The target is an oxalate decarboxylase/phosphoglucose isomerase-like protein of the cupin superfamily, from Microbacteriaceae.

Here is the target sequence: MTTIRIFDEIEVLDRGGAVKTWPLITTETSGGENDLATGISVYPVGAGAPLHSHNCDEQVLILEGEGFVEVHEAGKDVADGILRRQLVKDDTAYVKADVFHRYQNTGDTPMRILWIYPQAYVTRTFGDTGKTVEHLTAEDAMGGR

And here is the starting minibinder: SDFPFVDKDWLAFILKALAEEARERGEDPEESVMDFAEEIFTPAELEYVRSLRESGELARIIQ

Predicted starting complex, target first:
């Protein structure tokens, strides 16, 4: 069955901070028939995500604004294992399952991103606490903290 | 805040981790943190960390 989402009809989800999220394709919106999970998030000026990983791969495409992706190489100390790359509109990052990462708006306008997961069930594991929550739940809205 | 392009909570977490790693290696934690910041952090992040050092707050954060 085809799922069609009109962006202006989507109810925004506040995730316990400045970042706002519009779920596009989720289990709820597709009746559980989705093989992907997708959405759009907007990072206001100065906003960033906490360090986290997922139980699956993630692609992020920058739709507007600019920021960096920060990736922490598994098995290395923080001092040796951090990679950062500045991204602008149309740039993309593909992060593998279990790799700790975060995005940070570095511009003076909002940073708008499309995120894509290759499966319907998605978790976030937070780097500072080790806590794992289901993506887009109330516990996730609290940032796992 | 005076540093709108800096995620202060995240930086505090990273600074603590860097300091702990430095202590485990027997190195001076503040020197190690500043060396890392100069190499890796954005100019805005580096300016913020330098302000923390000047005010004495960096030492409290990385304790």
């Amino acid at each position: 069955m085809t799922t069609i989402r009109i962006f202006d009809e989507i109810e925004v989800l506040d995730r316990g901070g400045a970042v706002k999220t519009w779920p596009l394709i989720t289990t709820e919106t597709s009746g559980g028939e989705n093989d992907l999970a997708t959405g759009i998030s907007v990072y206001p000026v100065g906003a960033g995500a906490p360090l986290h990983s997922h139980n699956c791969d993630e692609q992020v495409l920058i739709l507007e604004g600019e920021g960096f992706v920060e990736v922490h190489e598994a098995g290395k100390d923080v001092a040796d294992g951090i990679l950062r790359r500045q991204l602008v509109k149309d740039d993309t990052a593909y992060v593998k399952a279990d790799v700790f990462h975060r995005y940070q708006n570095t511009g003076d306008t909002p940073m708008r991103i499309l995120w894509i997961y290759p499966q319907a069930y998605v978790t976030r594991t937070f780097g500072d606490t080790g806590k794992t929550v289901e993506h887009l739940t109330a516990e996730d809205a609290m940032g796992g903290r | 805040s005076d540093f709108p392009f800096v995620d202060k909570d995240w930086l505090a977490f990273i600074l603590k981790a860097l300091a702990e790693e430095a202590r485990e290696r027997g190195e001076d934690p503040e020197e190690s943190v500043m060396d890392f910041a100069e190499e890796i952090f954005t100019p805005a992040e580096l300016e913020y960390v330098r302000s923390l050092r000047e005010s004495g707050e960096l030492a409290r954060i990385i304790q």

Every structure and binding outcome I describe is computed, and none has been measured.

The first round changes the binder's E to N at position 21 and F to L at position 36. This variant may well bind less tightly than the starting design, the prediction says. Neither can be placed on the target with confidence, so I have no contacts to explain why.

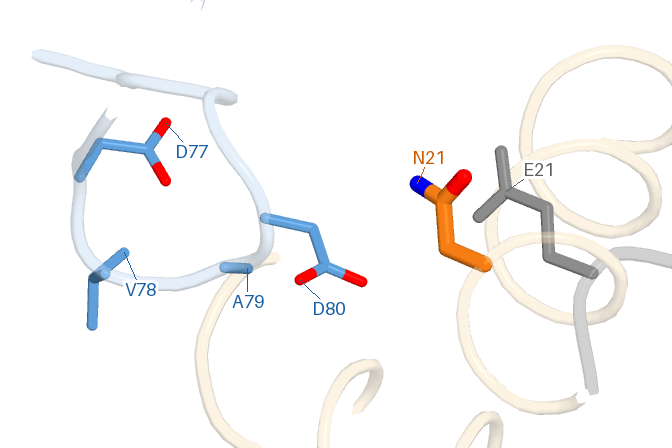
E to N at position 21, with the old side chain gray, the new one orange, and target residues D77, V78, A79 and D80 blue. Here and below, any dashes link polar atoms that lie close in one sampled model; some don't hold up in repeat predictions, and the text doesn't count them.

Round two, again from the starting design, tries I to V at position 14 and E to D at position 45. The pair is expected to lower affinity. Both side chains get shorter, but where the binder sits remains uncertain.

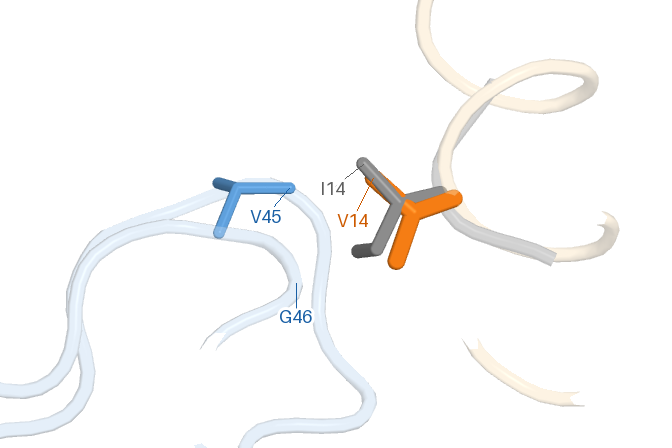
I to V at position 14 near target V45 and G46, with the old binder laid onto the new pose.

Next come D to L at position 7 and W to L at position 10, which make for a worse predicted binder. A loop loses a charge and the first helix loses a ring, with no trustworthy pose to interpret.

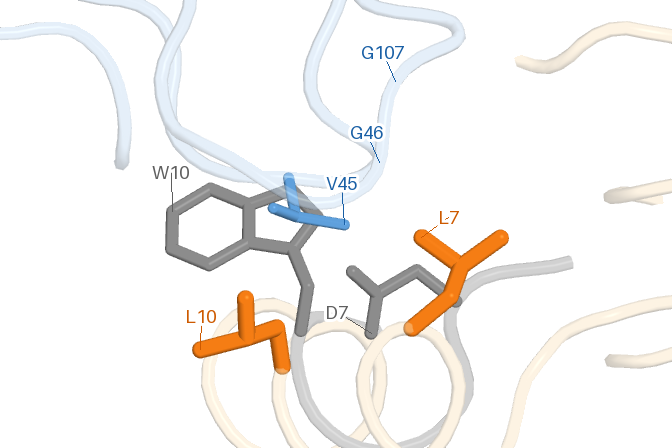
W to L at position 10 and D to L at position 7 near target V45, G46 and G107, with the old binder overlaid on the new pose.

Round four pairs F to R at position 13 with F to Y at position 41, and computed binding deteriorates. Both sites become more polar, but the placement is too doubtful to supply a reason.

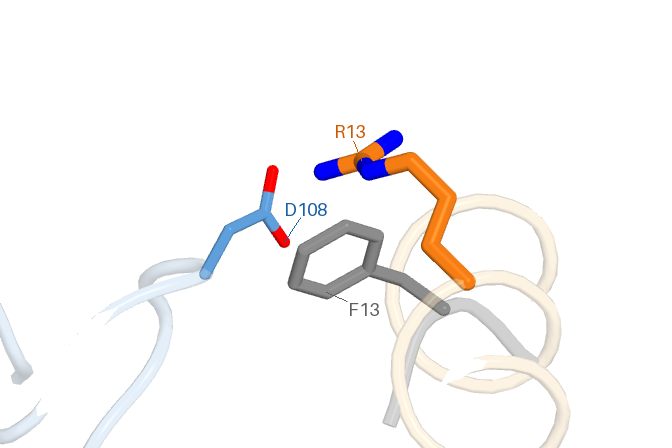
F to R at position 13 near target D108, with the old binder laid onto the new pose.

Now take I to Y at position 14 and L to K at position 18, both in the first helix. I'd call this a predicted loser for binding, again without dependable contacts. We stay with the starting design.

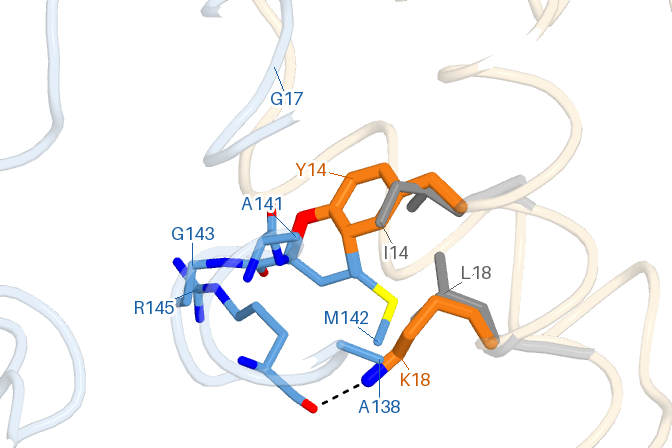
I to Y at position 14 and L to K at position 18 near target A138, M142 and R145, with the old binder overlaid on the new pose.

Round six combines D to S at position 7, W to M at position 10 and F to W at position 36. Modelled binding is worse than that of the starting design, and the pose is still unresolved.

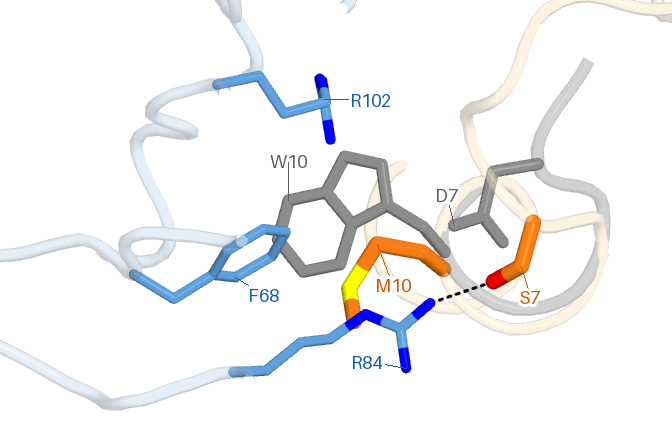
W to M at position 10 and D to S at position 7, with target F68, R84 and R102.

Round seven is W to Y at position 10. Taken alone, this mutation is predicted to give far tighter binding, and the variant becomes the best design so far. We now have a confident pose, in which the binder's Y10 hydrogen-bonds to target E70 and rests against target E70 and R102. Tyrosine offers a flat ring for packing and a hydroxyl that can donate to a carboxylate. I infer that this combination matters: leucine and methionine, tried earlier alongside other mutations, have neither feature, and tryptophan holds its donor elsewhere on a bulkier ring.

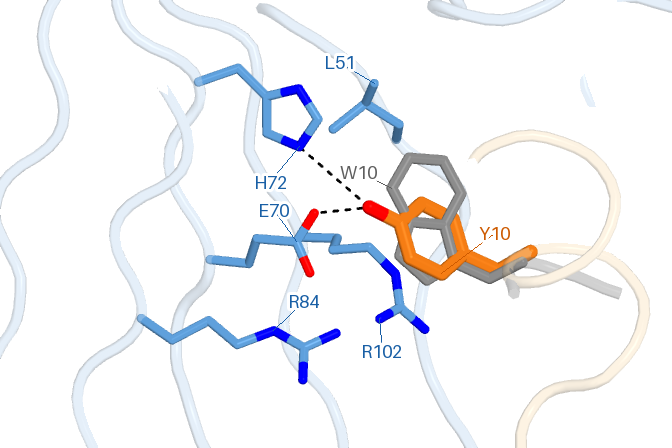
W to Y at position 10, with target L51, E70, H72, R84 and R102.

On top of that, we try D to N at position 7, F to Y at position 13 and E to D at position 21. These are expected to lower affinity sharply, and are dropped. The binder's neutral N7 loses the salt bridge D7 makes with target R102. The binder's E21 hydrogen-bonds to the backbone of target V78 and A79, whereas the shorter D21 reaches only V78. Position 13 also loses touch with target G127. New contacts, binder D9 with target R145 and binder Y10 with target L51, evidently don't compensate. I suspect the lost polar bonds, though no mutation is isolated.

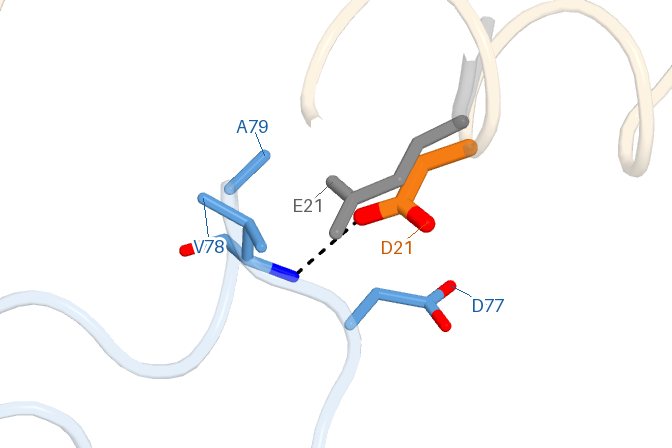
E to D at position 21, with target D77, V78 and A79.

In round nine, F to R at position 5 makes for an essentially unchanged binder in the prediction, so it isn't adopted. This loop residue trades packing against target V45 and D108 for a salt bridge with D108, while the binder's F13 slips away from target L51 and G127. The gain and the losses may roughly cancel.

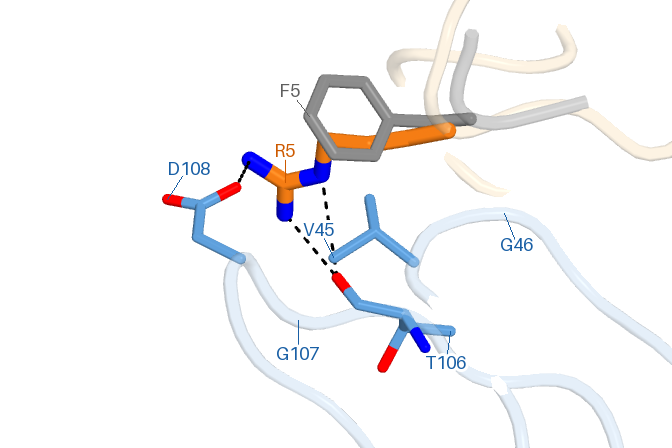
F to R at position 5, with target V45, G46 and D108.

Round ten repeats F to R at position 5, adding F to Y at position 13 and E to R at position 24. Relative to the best design so far, predicted binding improves, and all three carry forward. The binder's R5 again pairs with target D108. Its Y13 lies against D108 too, giving up target L51 and G127, and its F36 picks up target V78. At position 24, a glutamate with no steady partner becomes an arginine bridging to target D77. Matching that negative charge is a plausible source of the gain, but it isn't tested alone.

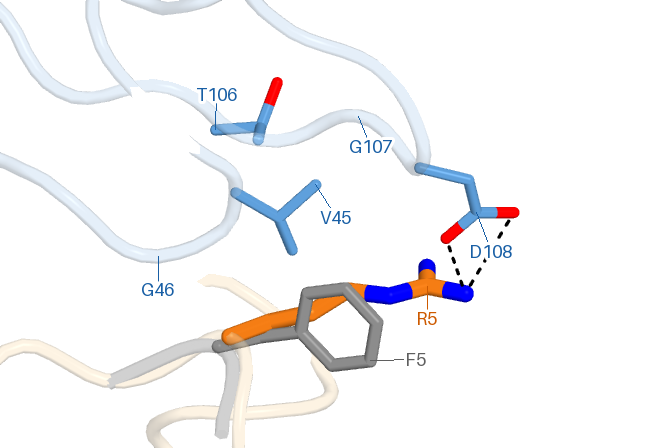
F to R at position 5, with target V45, T106, G107 and D108.

What about R to Y at position 5, Y to L at position 13 and L to A at position 18? I'd call that a heavy loser for predicted binding, and the pose becomes unreliable. Tyrosine cannot keep the salt bridge to target D108, leucine replaces the ring beside that same residue, and alanine is probably too small to cover target V78 and A79 as the binder's L18 does. Any of these could contribute.

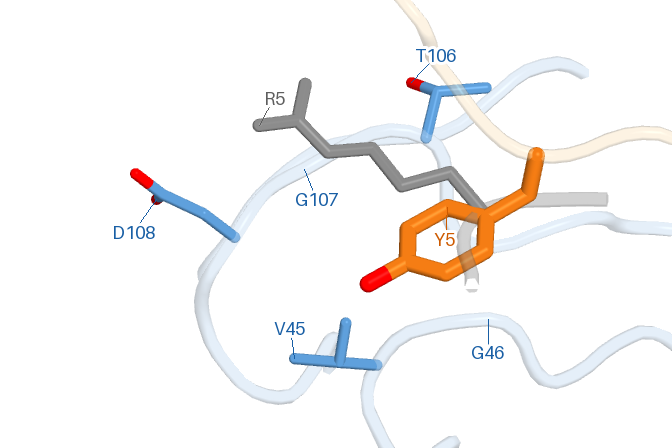
R to Y at position 5, with target V45, G46 and D108.

Round twelve brings Y to F at position 13, E to H at position 21 and E to S at position 45. Computed binding is far worse than that of the best design so far. With no credible new pose, I can only point to what is removed: the glutamate that bonds to the backbone of target V78 and A79, and the third-helix glutamate that pairs with target R84. Phenylalanine at 13 has already supported a confident pose, so it seems a less likely cause.

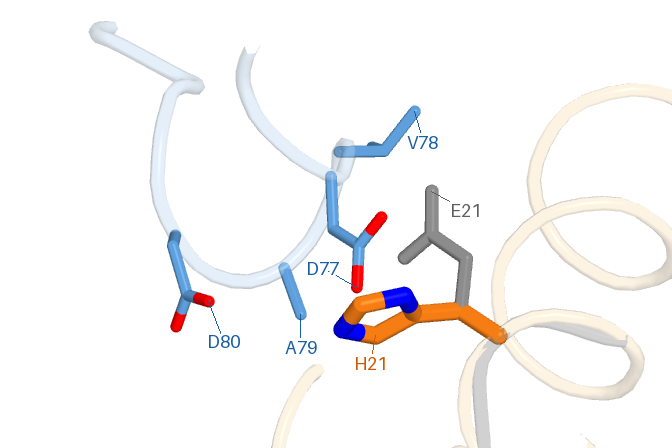
E to H at position 21 near target D77, V78 and A79, with the variant laid onto the earlier design's pose.

Then we have E to L at position 21 and R to M at position 24. According to the model, this variant may well bind far less tightly, and its placement is uncertain. The binder's E21 sits close to target D77, so removing its charge might look attractive. But leucine's side chain cannot hydrogen-bond to the target backbone, and methionine cannot replace the arginine's salt bridge to D77. This patch seems to need polar partners.

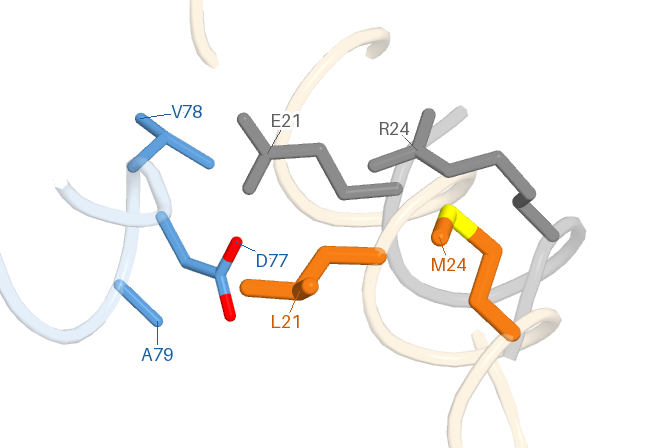
E to L at position 21 and R to M at position 24, with target D77, V78 and A79.

Round fourteen introduces I to L at position 14 and S to Y at position 51. Together they are expected to raise affinity, and both are kept. The contacts don't readily explain it. The binder's I14 packs against target V78, while L14 only grazes V78 and R84, and binder position 51 has no steady contact before or after. Elsewhere, binder Y13 gains target L51 and binder F36 loses target V78.

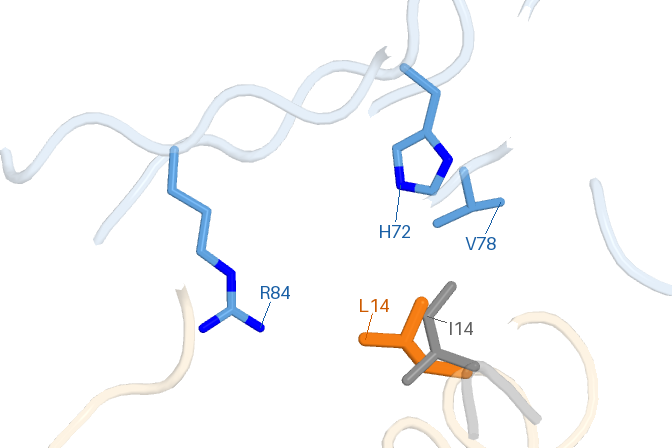
I to L at position 14, with target H72, V78 and R84.

Next, R to I at position 5 and E to Y at position 45 make for a far worse predicted binder, with no reliable pose. In the best design so far, the binder's R5 only brushes the target around V45 and D108, while its E45 forms a salt bridge with target R84. That makes the lost glutamate my main suspect, although the two effects can't be separated.

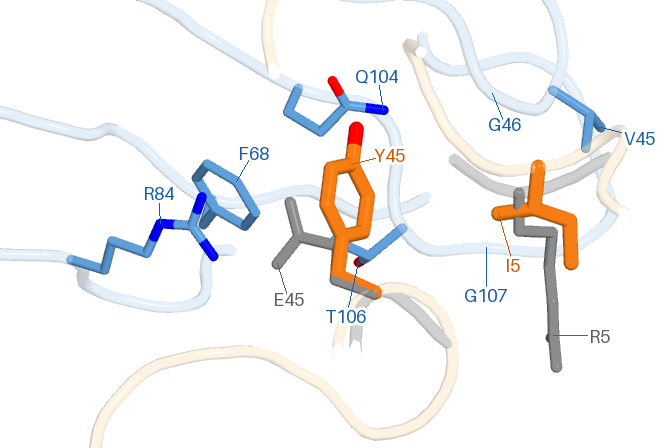
R to I at position 5 and E to Y at position 45 near target V45, F68, R84 and T106, with the variant overlaid on the earlier design's pose.

Round sixteen tries S to A at position 32, I to K at position 40 and F to L at position 41. Modelled binding stays about the same, and the set is left behind. The binder's I40 skims target R84, whereas K40 hydrogen-bonds to the backbone of target A79. Position 32 still has no steady partner, and position 41 still just reaches target R84. An added hydrogen bond need not bring a net gain.

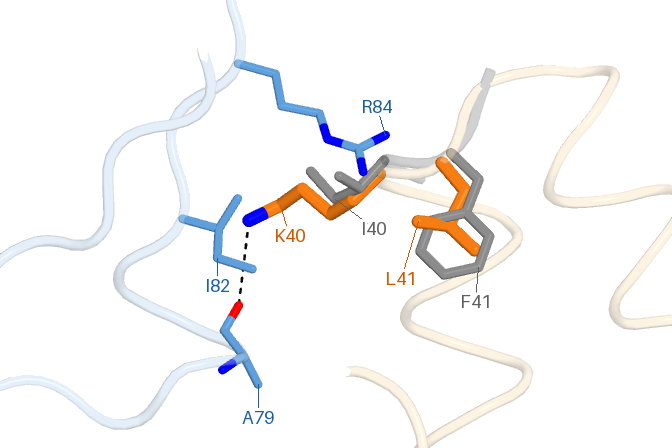
I to K at position 40 and F to L at position 41, with target A79, I82 and R84.

Now consider R to Y at position 25 and T to L at position 42. On the prediction, I'd call this a loser for binding. Packing actually grows: binder L42 keeps target F68 and adds T106, and binder L14 settles against target I82. But the binder's R25 exchanges its salt bridge to target D77 for tyrosine's hydrogen bond and packing, and the neighbouring R24 loses its bridge as well. Charge pairing here appears to be worth more than the added packing.

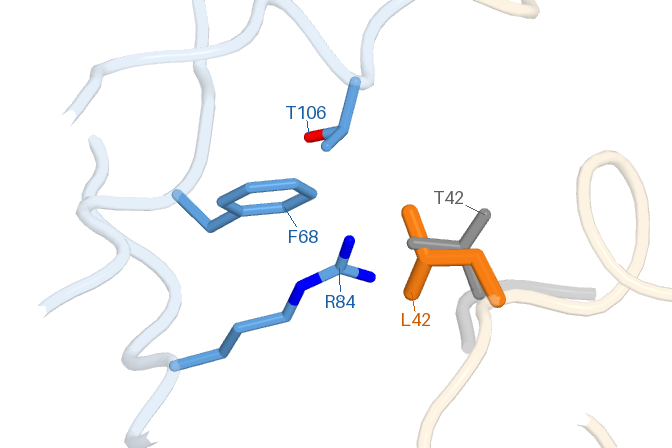
T to L at position 42, with target F68, R84 and T106.

Round eighteen combines A to I at position 17, F to L at position 41 and V to A at position 49. Predicted binding is better than that of the best design so far, and all three stay. The binder's A17 has no steady contact, but the larger I17 reaches target V78, a natural hydrophobic match. Position 41 remains marginal beside target R84, position 49 has no lasting contact, and binder Y13 loses target L51. Isoleucine is the likeliest contributor, though that is an inference.

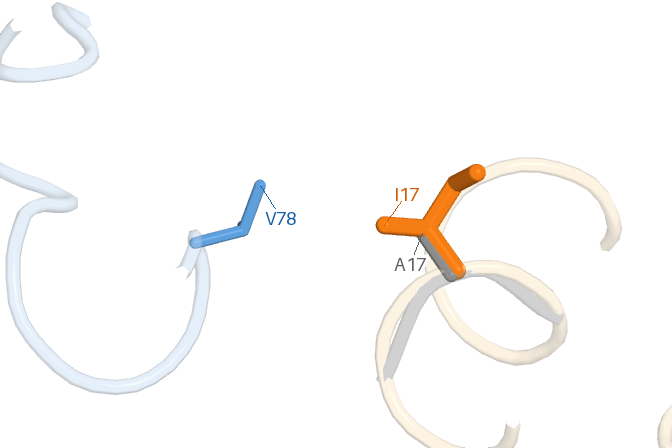
A to I at position 17, with target V78.

Round nineteen makes R to F at position 5, Y to L at position 13 and L to I at position 14. These mutations are expected to lower affinity greatly, and confidence in the pose disappears. The binder gives up both the arginine and the ring that meet target D108, while the replaced L14 has only glancing contacts. Since F5 and I14 both occur in an earlier, confidently placed binder, I suspect leucine at 13, which also features in round eleven's large drop.

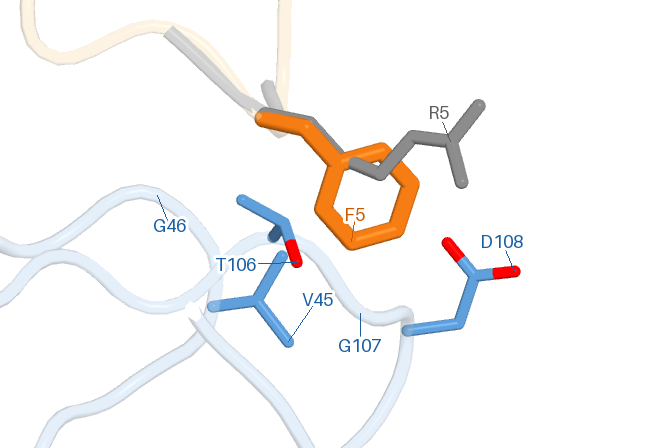
R to F at position 5 near target V45, G107 and D108, with the variant laid onto the earlier design's pose.

The best design overall comes from round eighteen, and is predicted to bind far better than the start: SDFPRVDKDYLAYLLKILAEEARRRGEDPEESVMDFAEEILTPAELEYARYLRESGELARIIQ

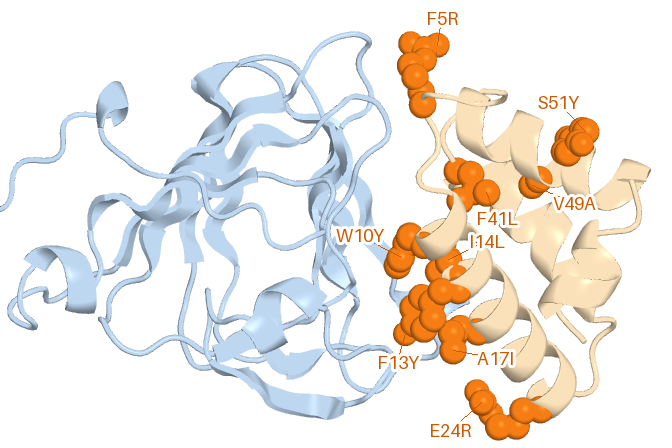
The whole final complex, with the target pale blue, the binder pale orange, and side chains that differ from the start as orange spheres.

So what does this target want? Most clearly, the predictions favor tyrosine at binder position 10, against target E70 and R102; that is the only gain traced to a single mutation. Around it they favor complementary charges: binder D7 and E45 for target R102 and R84 respectively, and binder R24 and R25 for target D77. The binder's R5 pairs with target D108, although alone it does about as well as phenylalanine. Glutamate at 21 seems to have the reach to bond to the backbone of target V78 and A79, despite the like charge nearby.

The predictions also favor substantial hydrophobic side chains, binder I17, L18 and F36, over the patch formed by target V78, A79 and I82. An aromatic ring at binder position 13 lies beside target D108, and binder T42 rests on target F68. What they disfavor, always in combination with other mutations, is removing the charge pairs, shortening or replacing the binder's E21, shrinking its L18, and putting leucine at position 13.